# Substitutions in a Minibinder Against an HTH cro/C1-Type Domain Protein

The target was an HTH cro/C1-type domain-containing protein from unclassified Porticoccaceae; the sequence shown may be one domain of it.

Target sequence: MTTKLSRKSSKNPSQKQSKKPSKMTTAGQALLDDVLAIKAGASAKTWSPEQLLVISVRKELHKTQPAFAKLLGIPVGTLRDWEQGRKQPDSAAVTLIKVAQRHPQVLEQLVA

Starting minibinder sequence: SIEELYSEYIERLEEGPENALSILEEAASKAIKRLVASGSPADGLAYNAFDRAHHKVDALDSDEAKLALVSDTIEILRYLRENN

In silico complex, binder last:
Amino acid sequence: MTTKLSRKSSKNPSQKQSKKPSKMTTAGQALLDDVLAIKAGASAKTWSPEQLLVISVRKELHKTQPAFAKLLGIPVGTLRDWEQGRKQPDSAAVTLIKVAQRHPQVLEQLVA
Amino acid sequence: SIEELYSEYIERLEEGPENALSILEEAASKAIKRLVASGSPADGLAYNAFDRAHHKVDALDSDEAKLALVSDTIEILRYLRENN
């Protein structure tokens, strides 16, 4: 499954498999634009272990970004920056996220 | 392939439009688990696409539009992978 002829740059005129998704809904077009913008930014960076930890713990706890930010005691904009890789959590924040992962009840009691 | 990775969610989508929200959440969770294991930009794009779609889906005003968004998300990922 690794014999992909499309590993070359996107300038392959004989390559016709890519069909422009022009029949998408308005919401789908907006989503494509969002994903393309993210892809353009991501070409300059990689996903850090801390970024992945933040996202993974939030998803494991089934929390929205605002709810998880409240649980951690941080602004939601800060959490969004961490998840998008615009900023990195410091070591104290990483420790707090690991506590949330292992013992969410402790943090929930403190926030309540 | 994208279809192989997310085929179970496509099947659940066909069972009914009320599944769209849970499908997008579960697909985003699967993508993040894969990203943790792989570090691959393709898995990162899958996470971002499903997570963004999950945030948009409740604002759509019909089940038909919600189903179309799920389908569009998968097609976007297929398109981007084939041109990457």

All structures and binding effects reported here were inferred by computation; none was observed in an experiment.

## Y79N

The first candidate replaced Tyr79, in binder helix 4, with asparagine. In the starting design, the first incumbent, the tyrosine packed against target Lys19, Lys20 and Pro21. Relative to that incumbent, Y79N was predicted to bind worse, so the starting design was retained. Asn79 kept no lasting contact with the target, and binder Lys56 lost its packing on target Leu31, although binder Leu80 gained a contact with target Lys39. The likely reason is that the small, polar asparagine could not replace the broad aromatic surface of tyrosine.

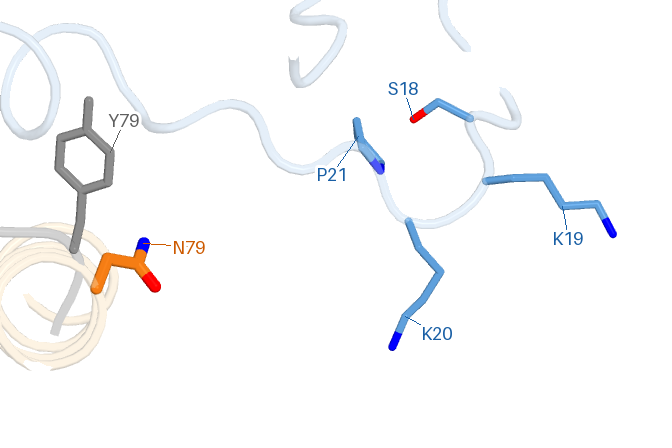
Close-up of Y79N, with the old side chain in gray, the new one in orange, and target residues Ser18, Lys19, Lys20 and Pro21 in blue. The close-ups each come from a single predicted structure, whose polar contacts are dashed; a bond that most other predictions lack is treated as absent in the text.

## L35M

Leu35, in binder helix 2, packed against target Trp47 and Leu52. This candidate exchanged it for methionine, another nonpolar side chain, but a longer and more flexible one. The predicted effect on binding was unfavorable, and the incumbent stood. Met35 still touched both Trp47 and Leu52, so the contacts did not explain the loss. Methionine's extra length may have suited the site poorly.

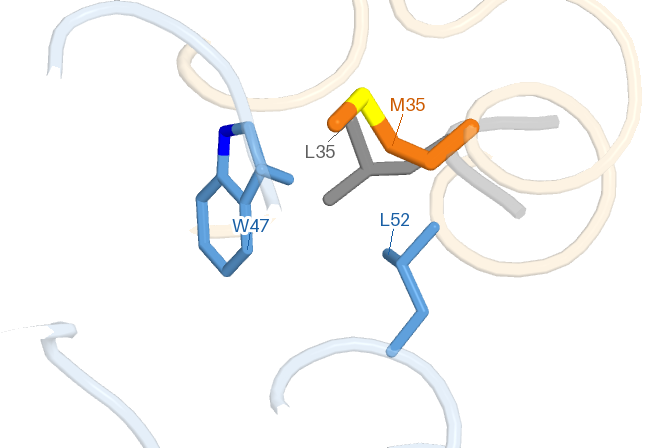
Close-up of L35M, with target residues Trp47 and Leu52 drawn.

## L35V

At the same position, the next candidate introduced valine, which is shorter than leucine and branched close to the backbone. The leucine it replaced packed on target Trp47 and Leu52. With L35V made, the predicted interaction with the target was strengthened, and this candidate became the incumbent. Val35 held both contacts. Elsewhere, binder Pro41 now packed on target Ala42, Leu45 on target Ile38, and Leu80 on target Val35, while binder Asn48 lost its packing on target Trp47. A more compact nonpolar side chain probably fitted this site better.

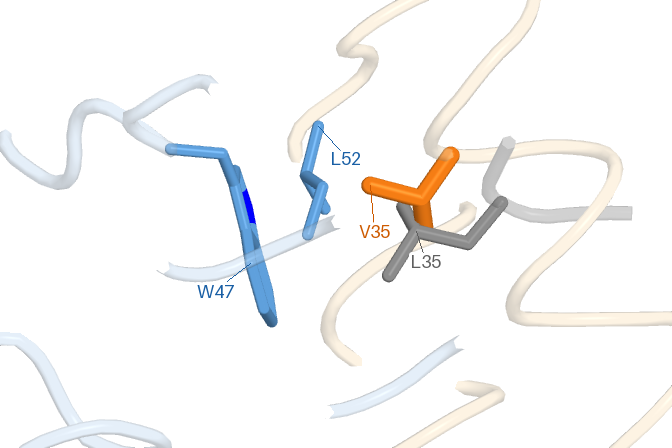
Close-up of L35V, with target residues Trp47 and Leu52 drawn.

## K56L

Lys56, in binder helix 3, packed on target Ala30 and Leu31 and formed a salt bridge with target Asp34. This candidate substituted leucine, which is nonpolar and uncharged. Relative to the incumbent, K56L was predicted to bind much worse and was not carried forward. Leu56 still packed on Leu31, but the salt bridge was gone, as were the contacts of binder Pro41 with target Ala42 and binder Leu80 with target Val35. Losing the positive charge opposite Asp34 was the likeliest cause.

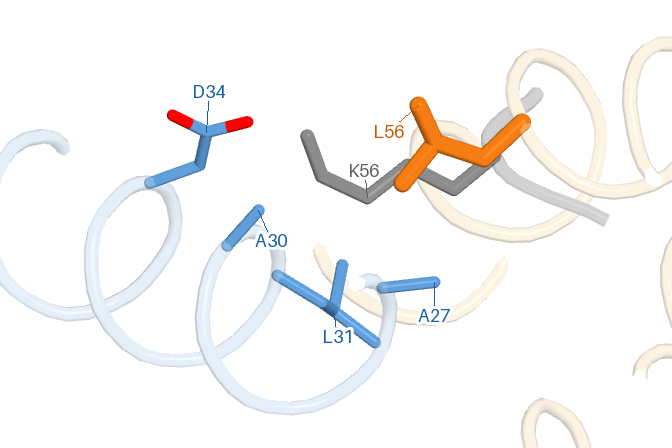
Close-up of K56L, with target residues Ala27, Ala30, Leu31 and Asp34 drawn.

## D51S

Asp51, in binder helix 3, formed salt bridges with target Arg58 and Lys59. The substitution put serine there, a small polar residue without charge. Its predicted effect on binding was unfavorable, and the incumbent was kept. Ser51 made no stable contact with the target. The result was consistent with the loss of a negative charge facing two basic target residues.

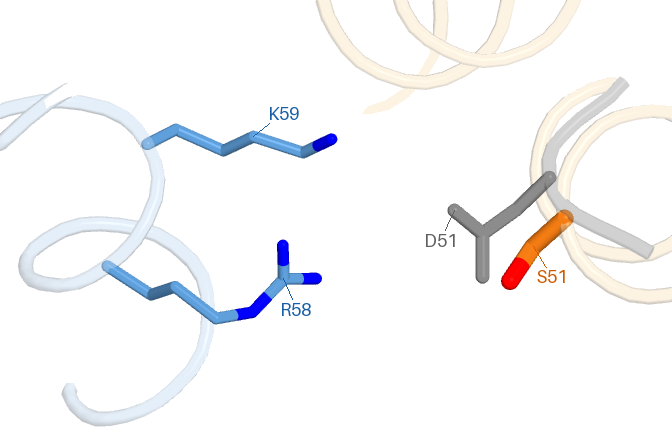
Close-up of D51S, with target residues Arg58 and Lys59 drawn.

## N48I

Asn48, in binder helix 3, packed on target Ile38. This candidate replaced it with isoleucine, exchanging a polar side chain for a nonpolar, branched one. Once N48I was made, the predicted interaction was severely undermined, and the incumbent remained in place. Ile48 touched both Ile38 and Trp47 of the target, yet the modelled binder moved. Binder Ile32 lost target Ile55, Val35 lost target Trp47, and Val36 lost target Leu52. Added nonpolar bulk here was probably poorly accommodated, and its local contacts did not offset those losses.

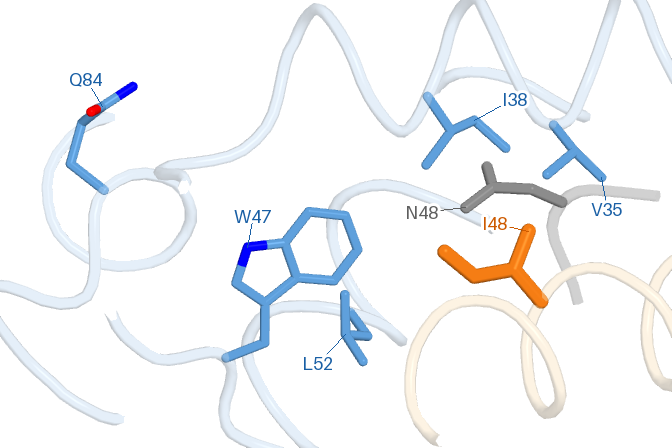
Close-up of N48I, with target residues Val35, Ile38, Trp47, Leu52 and Gln84 drawn.

## I32V

Ile32, in binder helix 2, packed on target Ile55. Valine, the replacement, has a similar branched shape but one carbon fewer. Relative to the incumbent, I32V was predicted to bind worse, and it was set aside. Val32 still packed on Ile55, so the listed contacts did not separate the two designs. The smaller side chain may simply have buried less nonpolar surface.

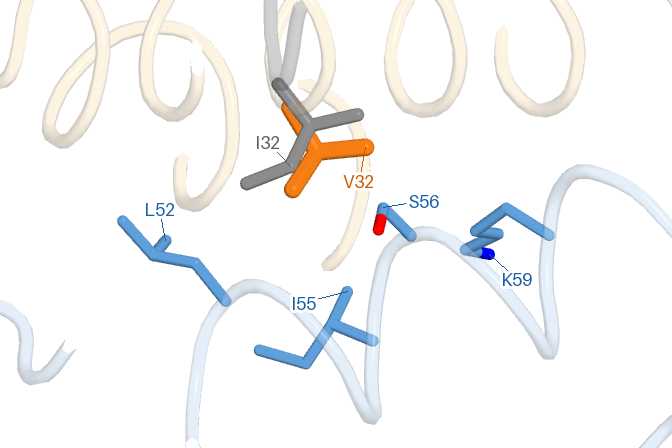
Close-up of I32V, with target residues Leu52, Ile55, Ser56 and Lys59 drawn.

## A28I

Ala28, in binder helix 2, made only marginal contact with target Lys59. This candidate introduced the much larger isoleucine. The predicted effect on binding was strongly unfavorable, and the incumbent was unchanged. Ile28 gained no more than the same marginal contact. Binder Leu45 picked up target Val35, but binder Pro41 lost target Ala42, Glu75 lost target Pro21, and Leu80 lost target Val35. The extra bulk was probably hard to accommodate.

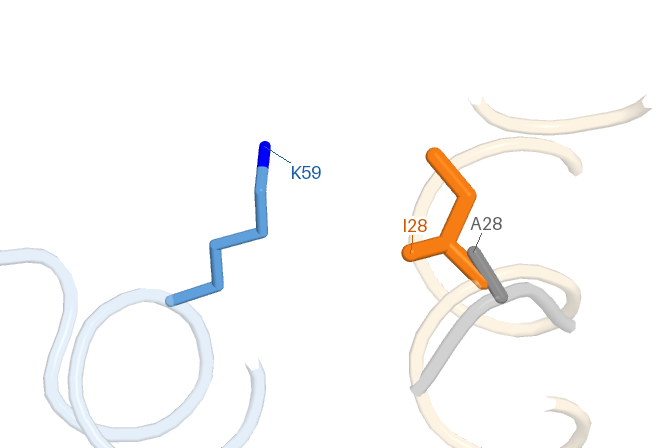
Close-up of A28I, with the old binder laid onto the new pose and target residue Lys59 drawn.

## K56P

This candidate returned to Lys56, which in the incumbent packed on target Ala30 and Leu31 and paired with target Asp34. It substituted proline, which is uncharged and tends to disrupt helices. Once K56P was made, the interaction was predicted to be severely undermined, so the incumbent was retained. The modelling did not settle on a reliable pose, leaving no contacts to interpret. Loss of the lysine charge, a disturbed helix, or both could account for the result.

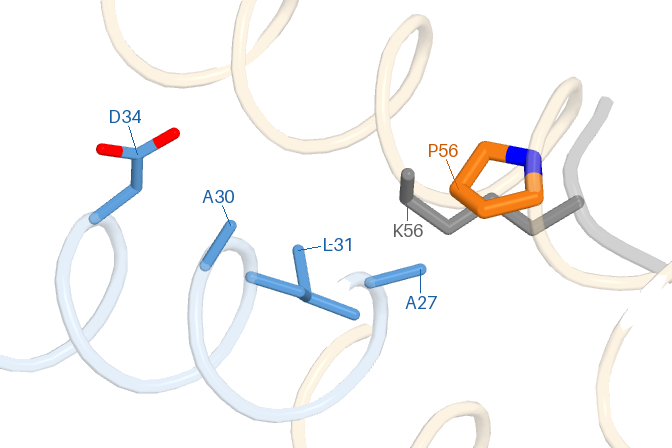
Close-up of K56P, with target residues Ala27, Ala30, Leu31 and Asp34 drawn.

## E25A

Glu25, in binder helix 2, lay at the edge of the interface, with slight contacts to target Lys59 and His62. Alanine removed both its charge and most of its side chain. Relative to the incumbent, E25A was predicted to bind much worse and was dropped. Ala25 had no lasting target contact. Binder Leu45 gained target Val35, whereas Pro41 lost target Ala42 and Leu80 lost target Val35. A negative charge near Lys59 was probably useful, though the slight original contacts did not fully explain so large an effect.

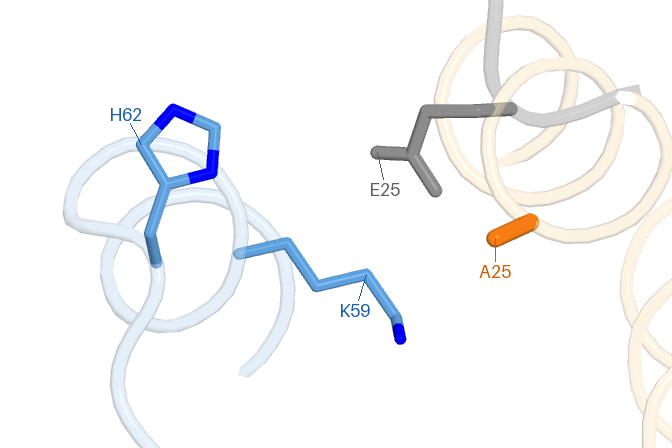
Close-up of E25A, with target residues Lys59 and His62 drawn.

## I76A

Ile76, in binder helix 4, packed on target Met24, Leu31 and Leu32. This candidate cut it back to alanine. The predicted effect on binding was strongly unfavorable, and the incumbent stood. Ala76 packed only on target Val35, and binder Ala53 lost target Leu31. Binder His55 gained a hydrogen bond to the backbone of target Gln65, but the likely deficit was the nonpolar surface lost with isoleucine.

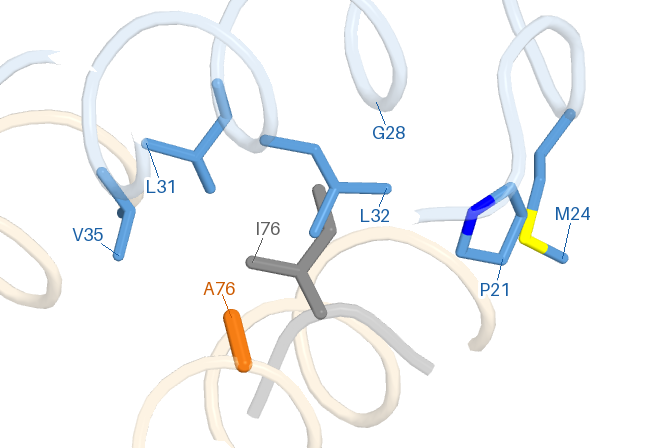
Close-up of I76A, with target residues Pro21, Met24, Gly28, Leu31, Leu32 and Val35 drawn.

## A68Y

Ala68, in binder helix 4, only grazed target Thr25. The substitution installed tyrosine, a large aromatic residue. With A68Y made, the predicted interaction was about the same as in the incumbent, which was therefore kept. Tyr68 packed on target Arg7 and Thr25, and binder His55 gained target Thr64. Against that, binder Pro41 lost target Ala42, Leu45 lost target Ile38, and binder Arg52 came near the like-charged target Arg80. These gains and losses may have offset each other.

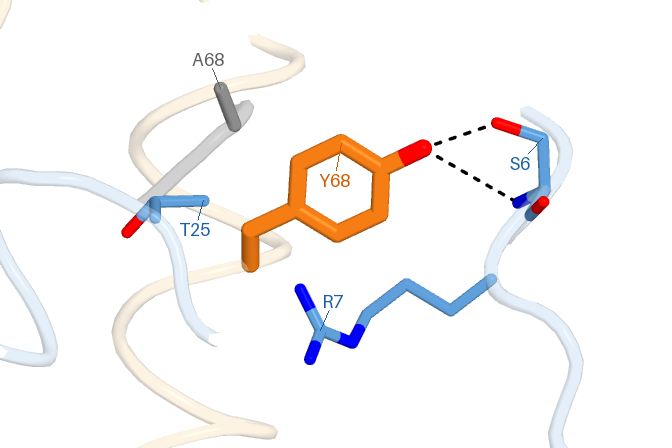
Close-up of A68Y, with the old binder laid onto the new pose and target residues Ser6, Arg7 and Thr25 drawn.

## Y47W

Binder Tyr47, in helix 3, packed on target Trp47 and Ile55 and made a hydrogen bond to target Arg58. This candidate exchanged it for tryptophan, a larger aromatic residue without a hydroxyl group. Relative to the incumbent, Y47W was predicted to bind much worse, and it was rejected. No dependable pose emerged, so new contacts could not be read. The larger ring system may not have fitted, and the tyrosine hydroxyl was lost.

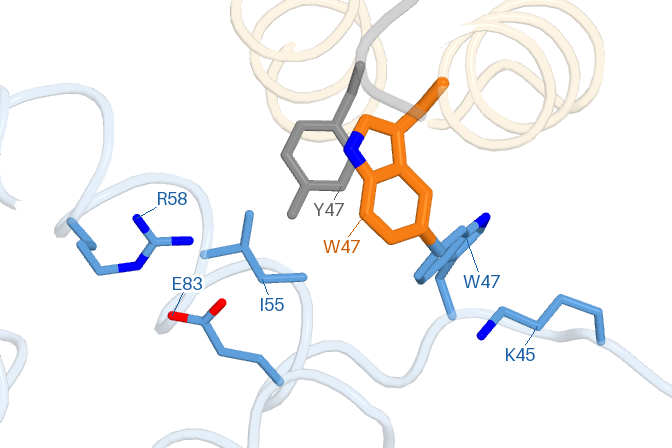
Close-up of Y47W, with target residues Lys45, Trp47, Ile55, Arg58 and Glu83 drawn.

## H54F

His54, in binder helix 3, had no stable contact with the target. This candidate replaced it with phenylalanine, which is aromatic but less polar. The predicted effect on binding was favorable, and H54F joined L35V in the new incumbent. Phe54 packed on target Thr64, as did neighboring binder His55, and binder Asn48 gained a hydrogen bond to target Gln84. Binder Arg52 also came near target Arg86, a like charge. The likely benefit was added nonpolar contact at a previously idle position.

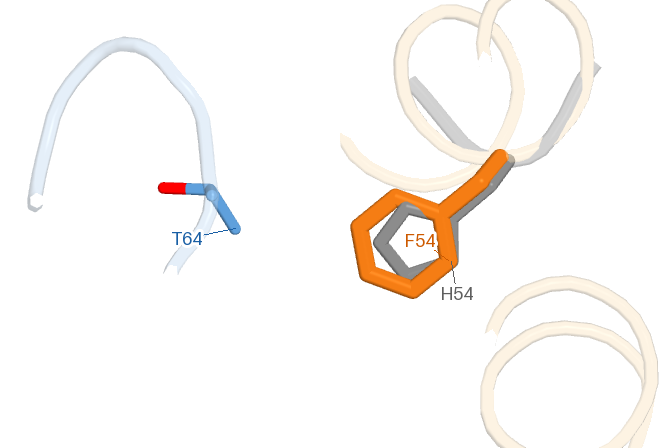
Close-up of H54F, with target residue Thr64 drawn.

## I32A

Ile32 was tested again, now as alanine; in the incumbent it packed on target Ile55. Once I32A was made, the predicted interaction was severely undermined, and the incumbent was unchanged. Ala32 only grazed target Ser56. Binder Val35 lost target Trp47, and binder Tyr47 lost its hydrogen bond to target Arg58, despite new contacts made by Val36, Asn48 and Arg52. Alanine was probably too small to fill the space isoleucine had occupied.

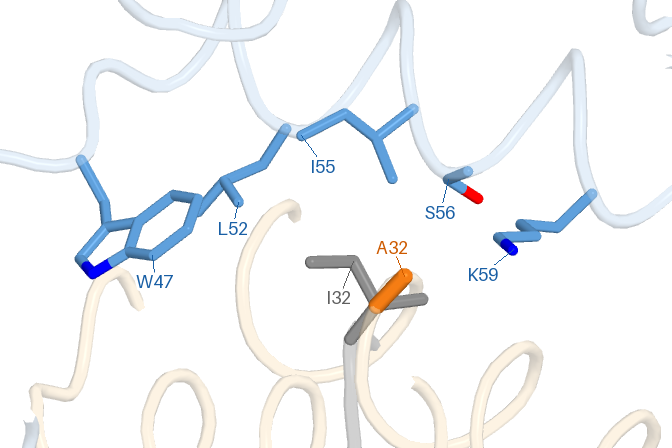
Close-up of I32A, with target residues Trp47, Leu52, Ile55, Ser56 and Lys59 drawn.

## V35A

Binder Val35, carried since L35V, packed on target Trp47. This candidate shortened it to alanine. Relative to the incumbent, V35A was predicted to bind much worse and was discarded. Ala35 had only a faint contact with target Leu52. The salt bridge from binder Glu25 to target Lys59 and the hydrogen bond from binder Asn48 to target Gln84 also disappeared. Too little nonpolar surface probably remained at position 35.

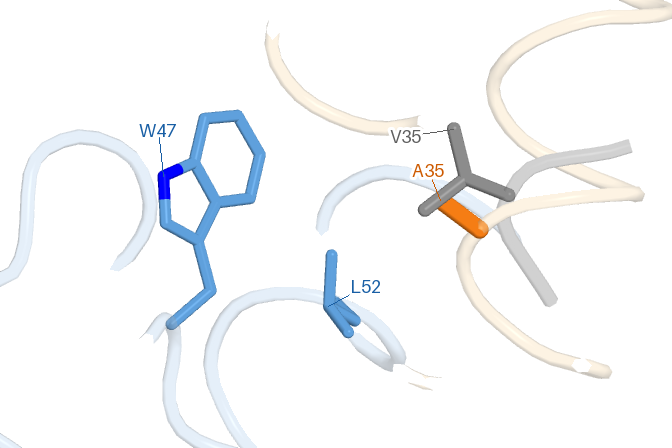
Close-up of V35A, with target residues Trp47 and Leu52 drawn.

## I76Q

Ile76 still packed on target Met24, Leu31 and Leu32. Here it was changed to glutamine, which is comparably long but polar. The predicted effect on binding was strongly unfavorable, and the incumbent was retained. Gln76 packed on target Val35 instead, and binder Asp51 lost its salt bridge with target Lys59. A polar side chain was probably unsuited to this nonpolar patch.

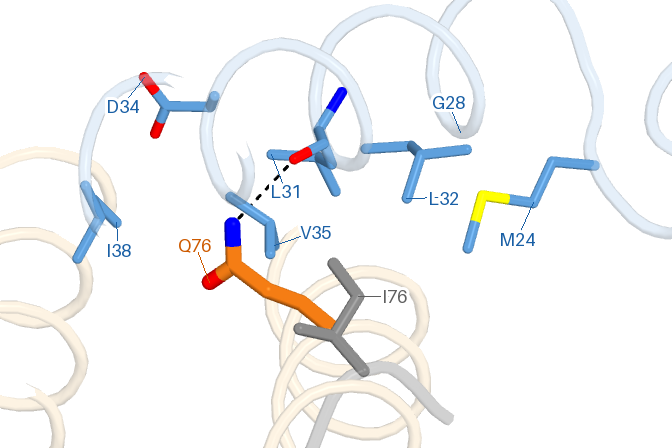
Close-up of I76Q, with target residues Met24, Gly28, Leu31, Leu32, Asp34, Val35 and Ile38 drawn.

## D72W

Asp72, in binder helix 4, packed on target Met24 and Gly28 and formed hydrogen bonds to both the side chain and the backbone of target Thr25. Tryptophan replaced this small, charged residue with a bulky aromatic one. With D72W made, the predicted interaction was severely undermined, and the incumbent stayed. Trp72 packed on target Met24 and Leu31, but the hydrogen bonds to Thr25 were lost and the modelled binder shifted. The new nonpolar contacts probably did not repay the lost polar ones.

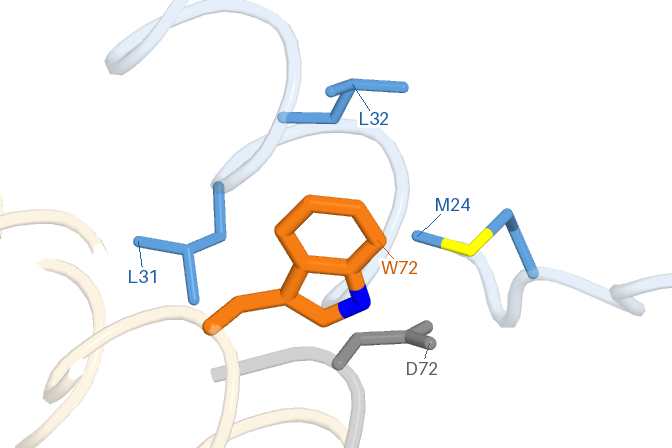
Close-up of D72W, with the old binder laid onto the new pose and target residues Met24, Leu31 and Leu32 drawn.

## N48E

In the incumbent, Asn48 packed on target Ile38 and made a hydrogen bond to target Gln84. This candidate substituted glutamate, which is longer and negatively charged. Relative to the incumbent, N48E was predicted to bind better, and it was carried forward. Glu48 kept Ile38 but not the hydrogen bond. Binder Glu25 gained packing on target His62, binder Tyr47 regained target Trp47, and the close approach of binder Arg52 to target Arg86 ended. The new charge may have suited a target rich in basic residues, though Glu48 formed no salt bridge.

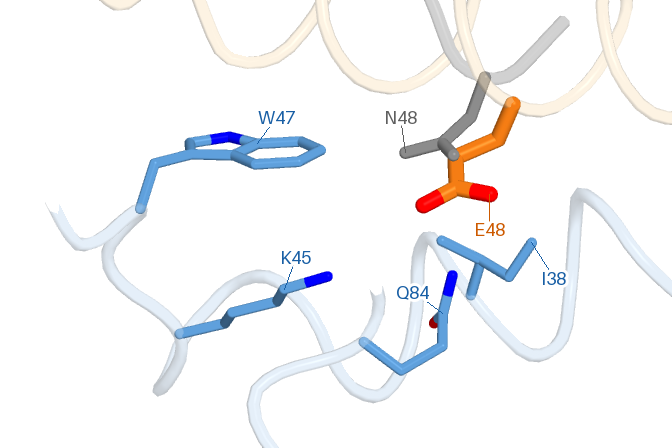
Close-up of N48E, with target residues Ile38, Lys45, Trp47 and Gln84 drawn.

## Final Design

The overall best design combined L35V, H54F and N48E, and was predicted to bind far better than the starting design.

Final minibinder sequence: SIEELYSEYIERLEEGPENALSILEEAASKAIKRVVASGSPADGLAYEAFDRAFHKVDALDSDEAKLALVSDTIEILRYLRENN

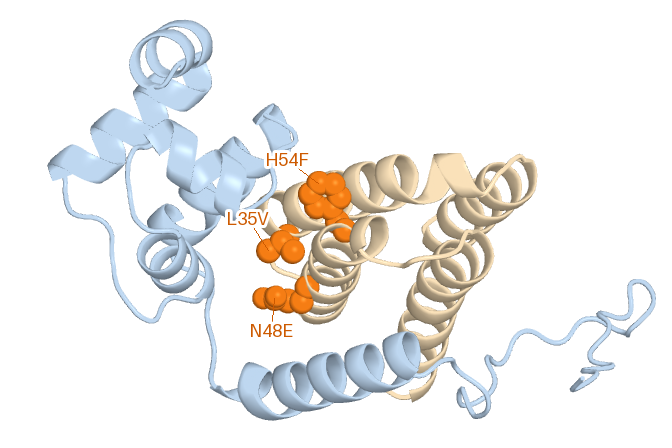
The whole final complex, with the target in pale blue, the binder in pale orange, and side chains that differ from the start as orange spheres.

## What This Target Favors in a Binder

The predictions favored nonpolar side chains of the right size on helices 2 and 4. Position 32 favored isoleucine over valine, and valine over alanine, beside target Ile55. Position 35 favored valine, with leucine and methionine less suitable and alanine much less so, against target Trp47. Position 76 favored isoleucine near Met24, Leu31 and Leu32; neither alanine nor glutamine sufficed.

Charge mattered around these patches. The predictions favored acidic residues at 25 and 51, near target Lys59, and aspartate at 72, where it bonded to Thr25. Lysine at 56 outperformed leucine and proline, although its pairing with Asp34 was not among the final design's predicted contacts. At position 48, glutamate was favored over asparagine and isoleucine, for reasons the contacts left uncertain.

Aromatic residues were favored in particular places: tyrosine at 47 and 79, and phenylalanine at 54, near Thr64. Tryptophan was no substitute at 47, and tyrosine at 68 brought no clear change. The predictions advised against bulk at 28, proline at 56, and trading polar contacts for nonpolar surface at 72.